# Designing a nanobody against a NIPSNAP domain protein

Our target is a NIPSNAP domain-containing protein from Actinomycetes, and the sequence we use may be just one domain of it. The site spans helices, strands and loop residues, mixing aromatic and aliphatic side chains with charged ones.

Here is the target: MYYEIRRYRTRPGRREEWVRYMEDVVLPFQTSLGMDVTASFTDEEDEDGYVWIRRFEDEAHGKALYEAVYEHDRWKNEIGPAVHGLLLVEESVVTRVTPTPASPLR

And here is our starting nanobody: EVQLVESGGGLVQPGGSLRLSCAASGFDLIRHFMSWVRQAPGKGLEWIGRIDFMGMAAYNPSLQSLVTISRDNSKNTLYLQMNSLRAEDTATYYCARIDTRRRAFDYWGQGTTVTVSS

This is the structural model for those sequences.
Amino acid sequence: MYYEIRRYRTRPGRREEWVRYMEDVVLPFQTSLGMDVTASFTDEEDEDGYVWIRRFEDEAHGKALYEAVYEHDRWKNEIGPAVHGLLLVEESVVTRVTPTPASPLR
Amino acid sequence: EVQLVESGGGLVQPGGSLRLSCAASGFDLIRHFMSWVRQAPGKGLEWIGRIDFMGMAAYNPSLQSLVTISRDNSKNTLYLQMNSLRAEDTATYYCARIDTRRRAFDYWGQGTTVTVSS
Repeated sequence: MYYEIRRYRTRPGRREEWVRYMEDVVLPFQTSLGMDVTASFTDEEDEDGYVWIRRFEDEAHGKALYEAVYEHDRWKNEIGPAVHGLLLVEESVVTRVTPTPASPLR
Repeated sequence: EVQLVESGGGLVQPGGSLRLSCAASGFDLIRHFMSWVRQAPGKGLEWIGRIDFMGMAAYNPSLQSLVTISRDNSKNTLYLQMNSLRAEDTATYYCARIDTRRRAFDYWGQGTTVTVSS
């Protein structure tokens, strides 16, 4: 089991629009395919910063979910292009983490 | 133990097409930004394009009409389709993994050589 801490940067001035799209479209789509979304946040120090967290059971589960989401026709034809219109995708940082023994999140 | 192995290079006639492969091991390429880069004899590196973890590709504008980057996640393999090849496309072609935190390539393949000659 591990988490991905995902830090995104939106195009300048697009964060409110990104949050709406994320919550109305991206999160429902990904969760409908089995993605376990732990949390989402806006960055208080970077007005274009967005952070969210996903949980995976193991390597095979993570691979299967990535394939289910990102190879899906709706992602390829609709959602992926829209995401690229709102984010500076090249500035994304993904940190893979494992809970410590006393971590409240497991 | 991260490895990238390019294949599919060779001799091709002008106007021909070729598909290069990059087999990845030690990581799942679907989770990473992957890039194709080439180096013509006696020249510097030229960026061809990249594919992100969402499956979306971006290309060097000068090559955009000639190339397509794709992947097969079940085989953990990246592809570069090249069409309408010209003598100037003669080069060694590399695949590379992008480290977005460092904004740099962290792993490279050995390269595969493409020669376009009549």

Every statement about binding comes from a computed assessment of a modelled interface, so neither structures nor outcomes are measured. Numbering runs sequentially along each chain, not by an antibody scheme. Each variant is made from, and compared with, the best design so far, which we call the parent sequence.

## 1. F53W/M54I

We begin in CDR2 with F53W/M54I, which is expected to leave affinity about the same. Binder F53 rests against target R6, whereas W53 reaches target Y8, Y70 and W75. Binder I54 gives up methionine's contact with target Y70, picks up G80, H84 and V89, and keeps its backbone hydrogen bond to W75. It looks like an even trade, and we keep the parent sequence.

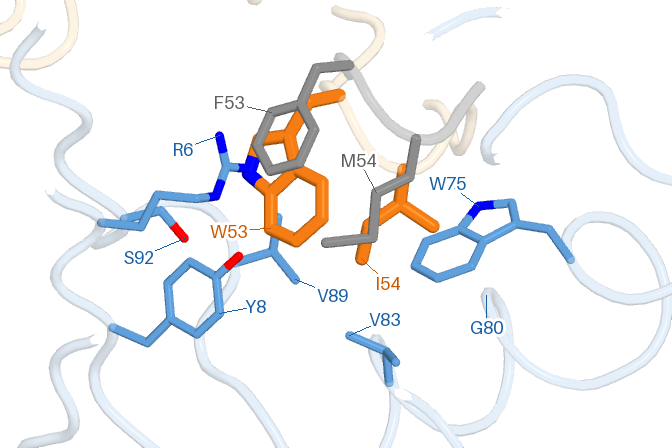
F53W/M54I near target R6, Y8, W75 and V83, with old side chains gray, new ones orange and target residues blue. These views use one predicted model apiece and draw its polar contacts as dashes; the description keeps to bonds found in a majority of the models.

## 2. F53E/M56L

With F53E/M56L, predicted affinity again holds steady. Binder E53 forms a salt bridge with target R6, and L56 exchanges target P81 for G80, V83 and V89. Meanwhile, binder F33 loses its packing against target V89 and E90, which may offset the gains. Neither swap is kept.

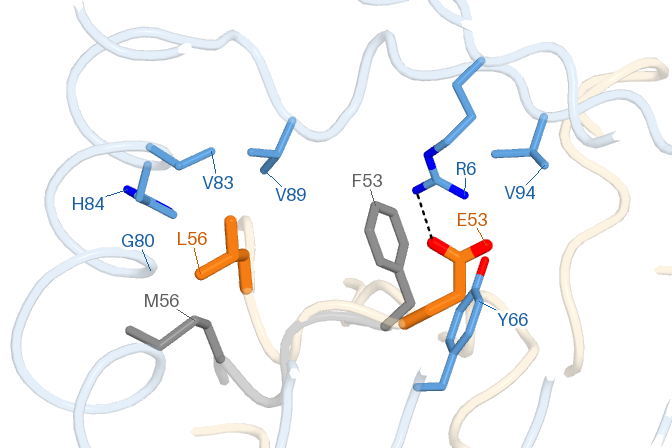
F53E/M56L with target R6, Y66, V83 and H84.

## 3. R31E/A57L

R31E/A57L is expected to enhance affinity. In CDR1, R31 forms a salt bridge with target E59 and a hydrogen bond with Y2, but sits near the target's positive R96. Glutamate turns that repulsion into a salt bridge and still packs against target Y66, although acidic E4 and E59 are close by.

Binder position 57 makes no lasting contact before or after. The charge reversal is therefore the likelier explanation, though the swaps are not tested separately. Both enter the parent sequence.

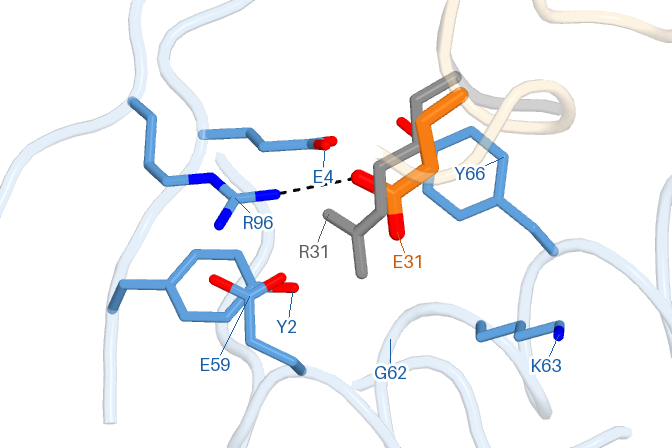
R31E among target Y2, E4, E59, Y66 and R96.

## 4. R103K

In CDR3, R103K makes no appreciable difference to expected affinity. Arginine lies against target E91, while lysine only grazes E90 and E91. That packing seems to contribute little, and the parent sequence keeps arginine.

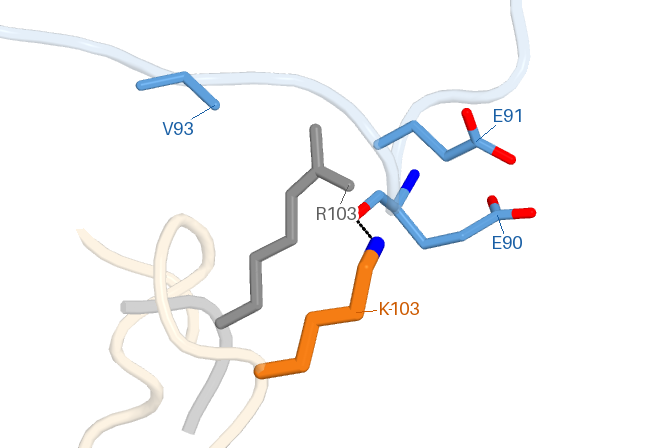
R103K beside target E90, E91 and V93.

## 5. L29I

The CDR1 swap L29I leaves predicted affinity essentially unchanged. Neither side chain makes sustained contact with the target, so the interface presumably has little to respond to. Leucine stays.

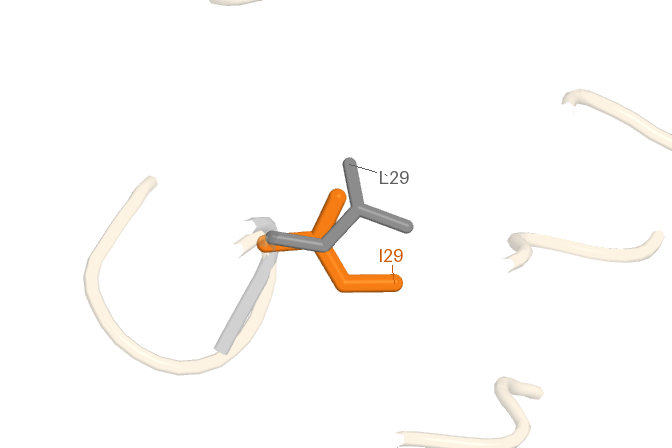
L29I, with no target residue near enough to draw.

## 6. E31D/F53I

E31D/F53I is expected to reduce affinity. The shorter binder D31 retains the salt bridge to target R96 but no longer packs against Y66. Binder I53 only brushes the surface, where phenylalanine sits against target S92 and V94. Salt bridges elsewhere come and go, but poorer packing is a plausible cause, and we discard both swaps.

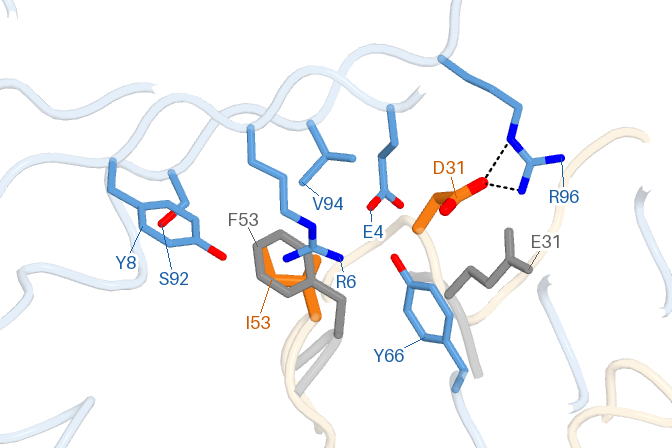
E31D/F53I with target Y66, S92, V94 and R96.

## 7. D52E/M54F

For D52E/M54F in CDR2, predicted affinity falls sharply. Binder E52 still hydrogen-bonds to target H84 but loses aspartate's packing against V89. Binder F54 keeps the target's aromatic Y8, Y70 and W75, while trading V83 and H84 for V89. Charge and hydrophobic character are preserved, which suggests that shape matters at one or both positions. The parent sequence stands.

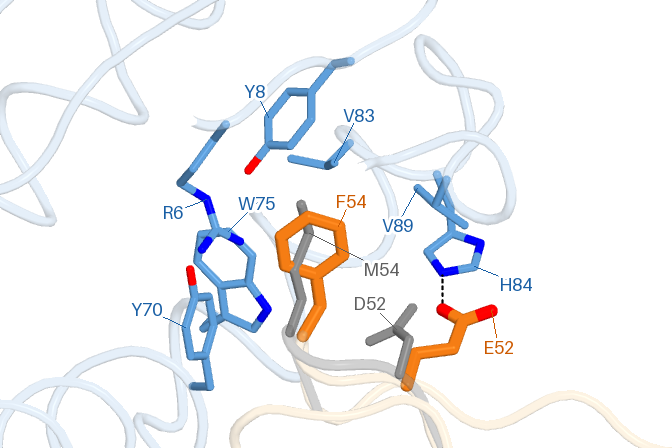
D52E/M54F amid target Y8, Y70, W75, H84 and V89.

## 8. T100S

T100S is expected to be about neutral for affinity. Either CDR3 residue hydrogen-bonds to the backbone of target V94, so threonine's methyl group appears dispensable. Binder R103 gains a salt bridge to target E91 without evident benefit, and we retain threonine.

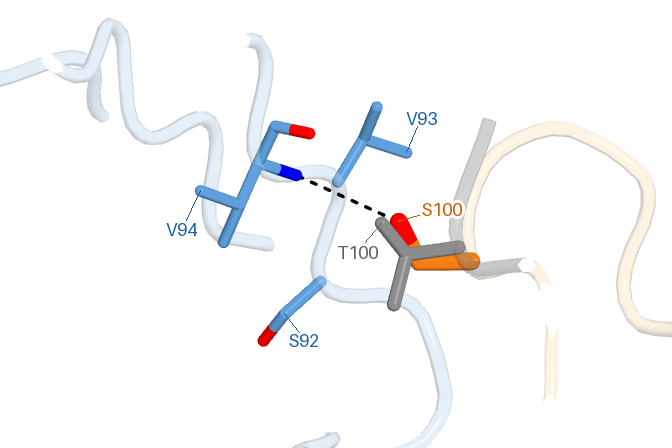
T100S alongside target S92, V93 and V94.

## 9. I30V/R101Q

Next comes I30V/R101Q, which is expected to reduce affinity. Binder I30 touches target Y66 and E67, but the smaller valine reaches only Y66. In CDR3, Q101 packs against target V93 where arginine meets T95, and a positive charge disappears. Either swap could be responsible, and neither goes forward.

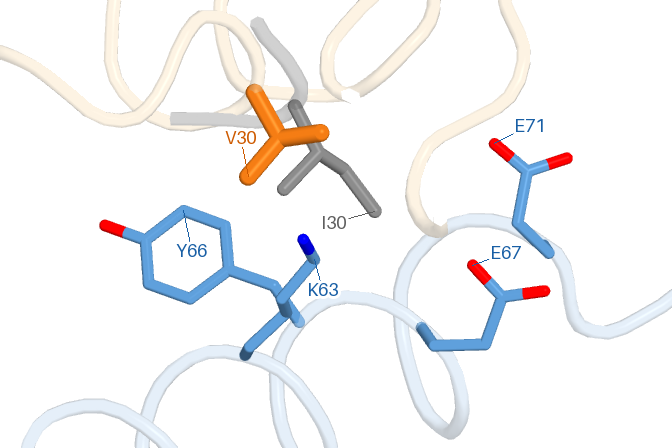
I30V near target K63, Y66, E67 and E71.

## 10. D52R/R103F

A large loss of affinity is predicted for D52R/R103F. In the parent sequence, D52 engages target H84 and V89, and R103 lies against target E91. The variant cannot be placed reliably on the target, so we have no new contacts to interpret. A long, positive arginine may fit poorly in aspartate's place, but that is conjecture. We drop the pair.

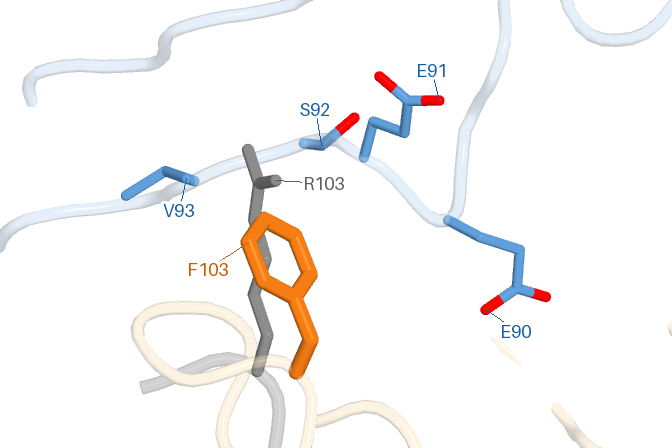
R103F laid onto the earlier design's pose, near target E90, E91, S92 and V93.

## 11. D28F

Back in CDR1, D28F is expected to enhance affinity. Aspartate puts a negative charge near target E59, whereas phenylalanine packs against E59 and K63. Remember that charged side chains also have hydrocarbon stems on which a ring can rest. This swap stands alone, so it earns the credit, probably through both relieved repulsion and added packing. F28 joins the parent sequence.

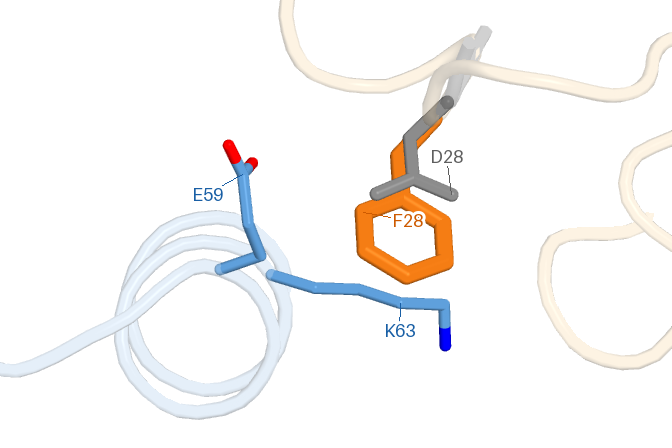
D28F beside target E59 and K63.

## 12. F28R/D52R

F28R/D52R is expected to reduce affinity greatly. It replaces both the ring lying against target E59 and K63 and the aspartate bonded to target H84. No trustworthy binding arrangement emerges, just as in the earlier variant containing D52R. Suspicion falls on that shared swap, although it has a partner each time. We stay with the parent sequence.

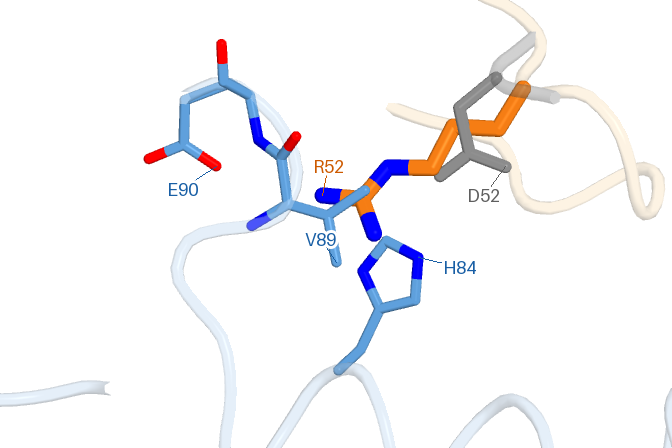
D52R laid onto the earlier design's pose, near target H84, V89 and E90.

## 13. F53Y

F53Y adds just a hydroxyl group, and predicted affinity drops. Tyrosine hydrogen-bonds to target R6 and Y8, but leaves S92 and V94 for Y66 and Y70. Next door, binder M54 loses its packing against target Y8 and its backbone hydrogen bond to W75. The new hydrogen bonds apparently fail to pay for that rearrangement, so phenylalanine remains.

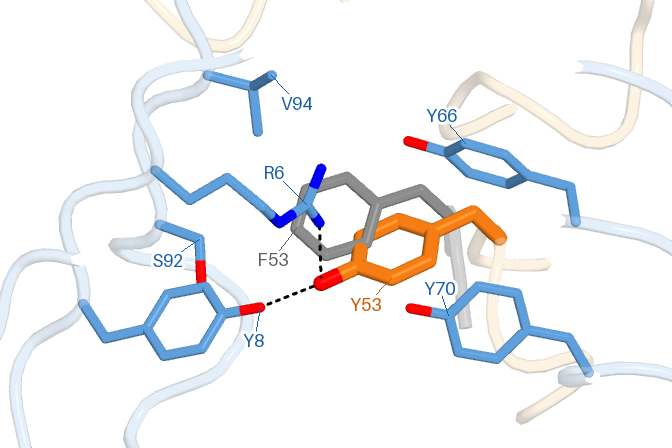
F53Y among target R6, Y8, Y66, Y70, S92 and V94.

## 14. F33M/M34I

Together, the CDR1 swaps F33M/M34I are expected to enhance affinity. Binder M33 only skims target V89 and E90, where phenylalanine packs, and position 34 has no persistent contact either way. Elsewhere, binder F53 gains target V89 and binder R103 gains target E91, while framework N73 loses target E67.

The local contacts do not explain the improvement, though the neighbouring loops may settle more favorably. Both swaps pass into the parent sequence.

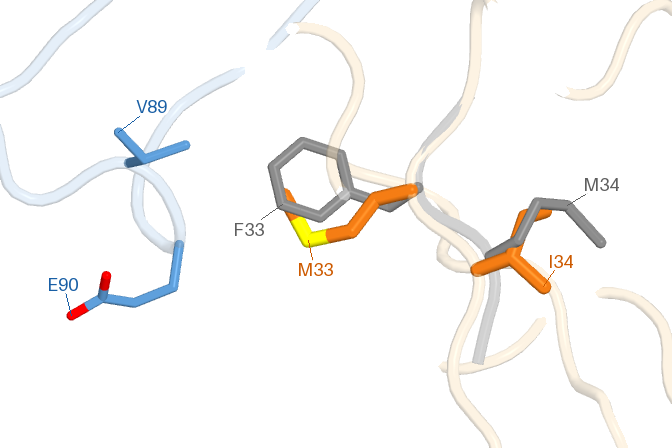
F33M/M34I with target V89 and E90.

## 15. F28Y/F53P

With F28Y/F53P, expected affinity is much lower. Binder Y28 preserves the packing against target E59 and K63. Binder P53, however, meets only target Y66, abandoning phenylalanine's contacts with R6, V89, S92 and V94, and its neighbours D52 and M54 lose packing too. Proline, which restricts the backbone, is the likelier cause. We keep neither swap.

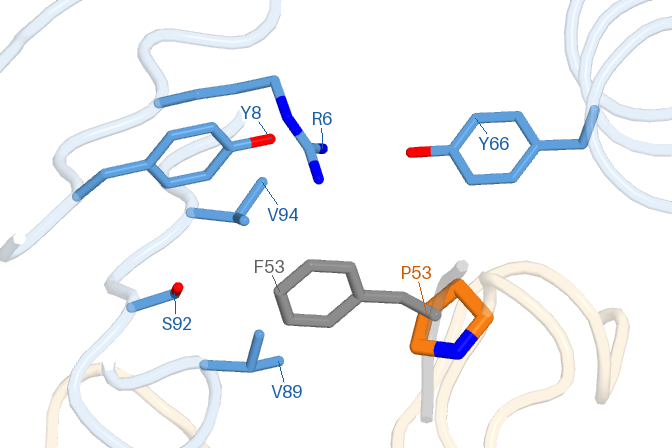
F53P with target R6, Y66, V89, S92 and V94.

## 16. F28D/D52L

F28D/D52L is also expected to reduce affinity substantially. Binder D28 brings back the negative charge near target E59. Binder L52 packs against target V89 and E90, but its side chain cannot hydrogen-bond to H84, and binder F53 loses target R6 and V89. Both swaps may contribute, and both are set aside.

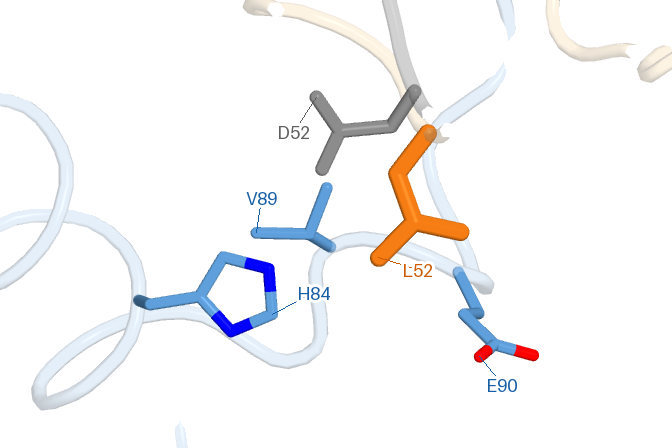
D52L beside target H84, V89 and E90.

## 17. T100W/R103Y

Putting aromatics into CDR3 with T100W/R103Y lowers predicted affinity. Binder W100 spreads across target S92, V93 and V94, and Y103 lies against target E91. However, the parent sequence's hydrogen bonds to the target backbone at V94 and E91 are gone, as is some neighbouring packing. Added bulk seems a poor substitute, so the parent sequence is unchanged.

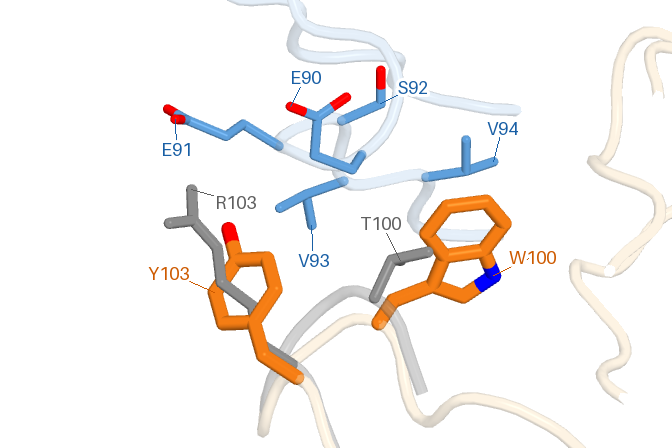
T100W/R103Y along target E90, E91, S92, V93 and V94.

## 18. I30L/D52T

I30L/D52T is expected to reduce affinity. Binder L30 keeps target Y66 while exchanging E67 for K63. Binder T52 still packs against target V89 but lacks the hydrogen bond to H84, and binder F53 loses its own contact with V89. This fits a preference for aspartate at position 52, although the leucine may matter too. Neither is adopted.

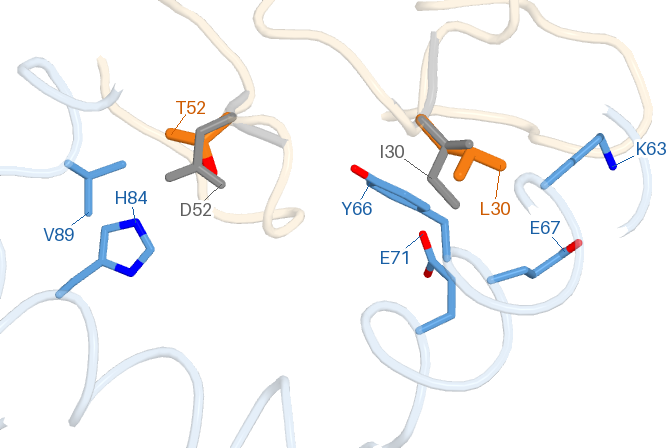
I30L/D52T with target K63, Y66, E67, H84 and V89.

## 19. R103G

R103G leaves expected affinity about where it is. Arginine packs against target E91 and hydrogen-bonds to its backbone, while glycine makes no stable contact. Those interactions therefore seem to add little on balance. We retain the parent sequence.

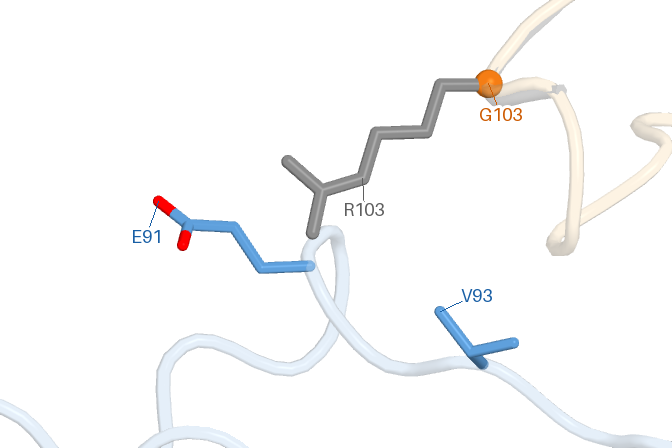
R103G near target E91 and V93.

## What this target wants from a binder

The best design is variant 14, which carries D28F/R31E/F33M/M34I/A57L. Its interface is confidently modelled, and its predicted affinity is far above that of the start.

Here is its sequence: EVQLVESGGGLVQPGGSLRLSCAASGFFLIEHMISWVRQAPGKGLEWIGRIDFMGMLAYNPSLQSLVTISRDNSKNTLYLQMNSLRAEDTATYYCARIDTRRRAFDYWGQGTTVTVSS

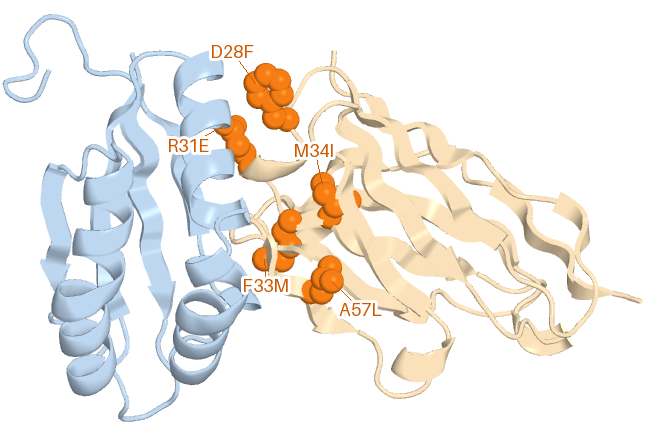
The whole final complex, with the target pale blue, the binder pale orange and side chains that differ from the start as orange spheres.

In CDR1, the predictions favor phenylalanine over aspartate at position 28, against target E59 and K63. They favor I30 against target Y66 and E67, and a glutamate at 31 that reaches both target Y66 and R96. Binder M33 and I34 are favored as a pair, while L57 has no demonstrated role.

In CDR2, they favor a short, acidic D52 bonded to target H84. Every variant replacing it fares worse, though each includes another swap. Binder F53 fits against target R6, V89, S92 and V94, with tryptophan and glutamate tolerated in paired swaps. Flexible, hydrophobic M54 lies against target Y8, Y70, W75 and V83, and binder M56 covers target G80, P81 and H84.

Around these loops, binder R50 and R71 form salt bridges to target E90 and E71, respectively, though neither is varied. In CDR3, a small hydroxyl-bearing residue at 100 suits the target backbone at V94, and position 103 accepts lysine or glycine.

Finally, the predictions argue against tyrosine at binder position 53 and, less certainly because the swaps come in pairs, against proline or isoleucine there, replacing D52, shortening residues 30 and 31, or putting bulky aromatics at both 100 and 103.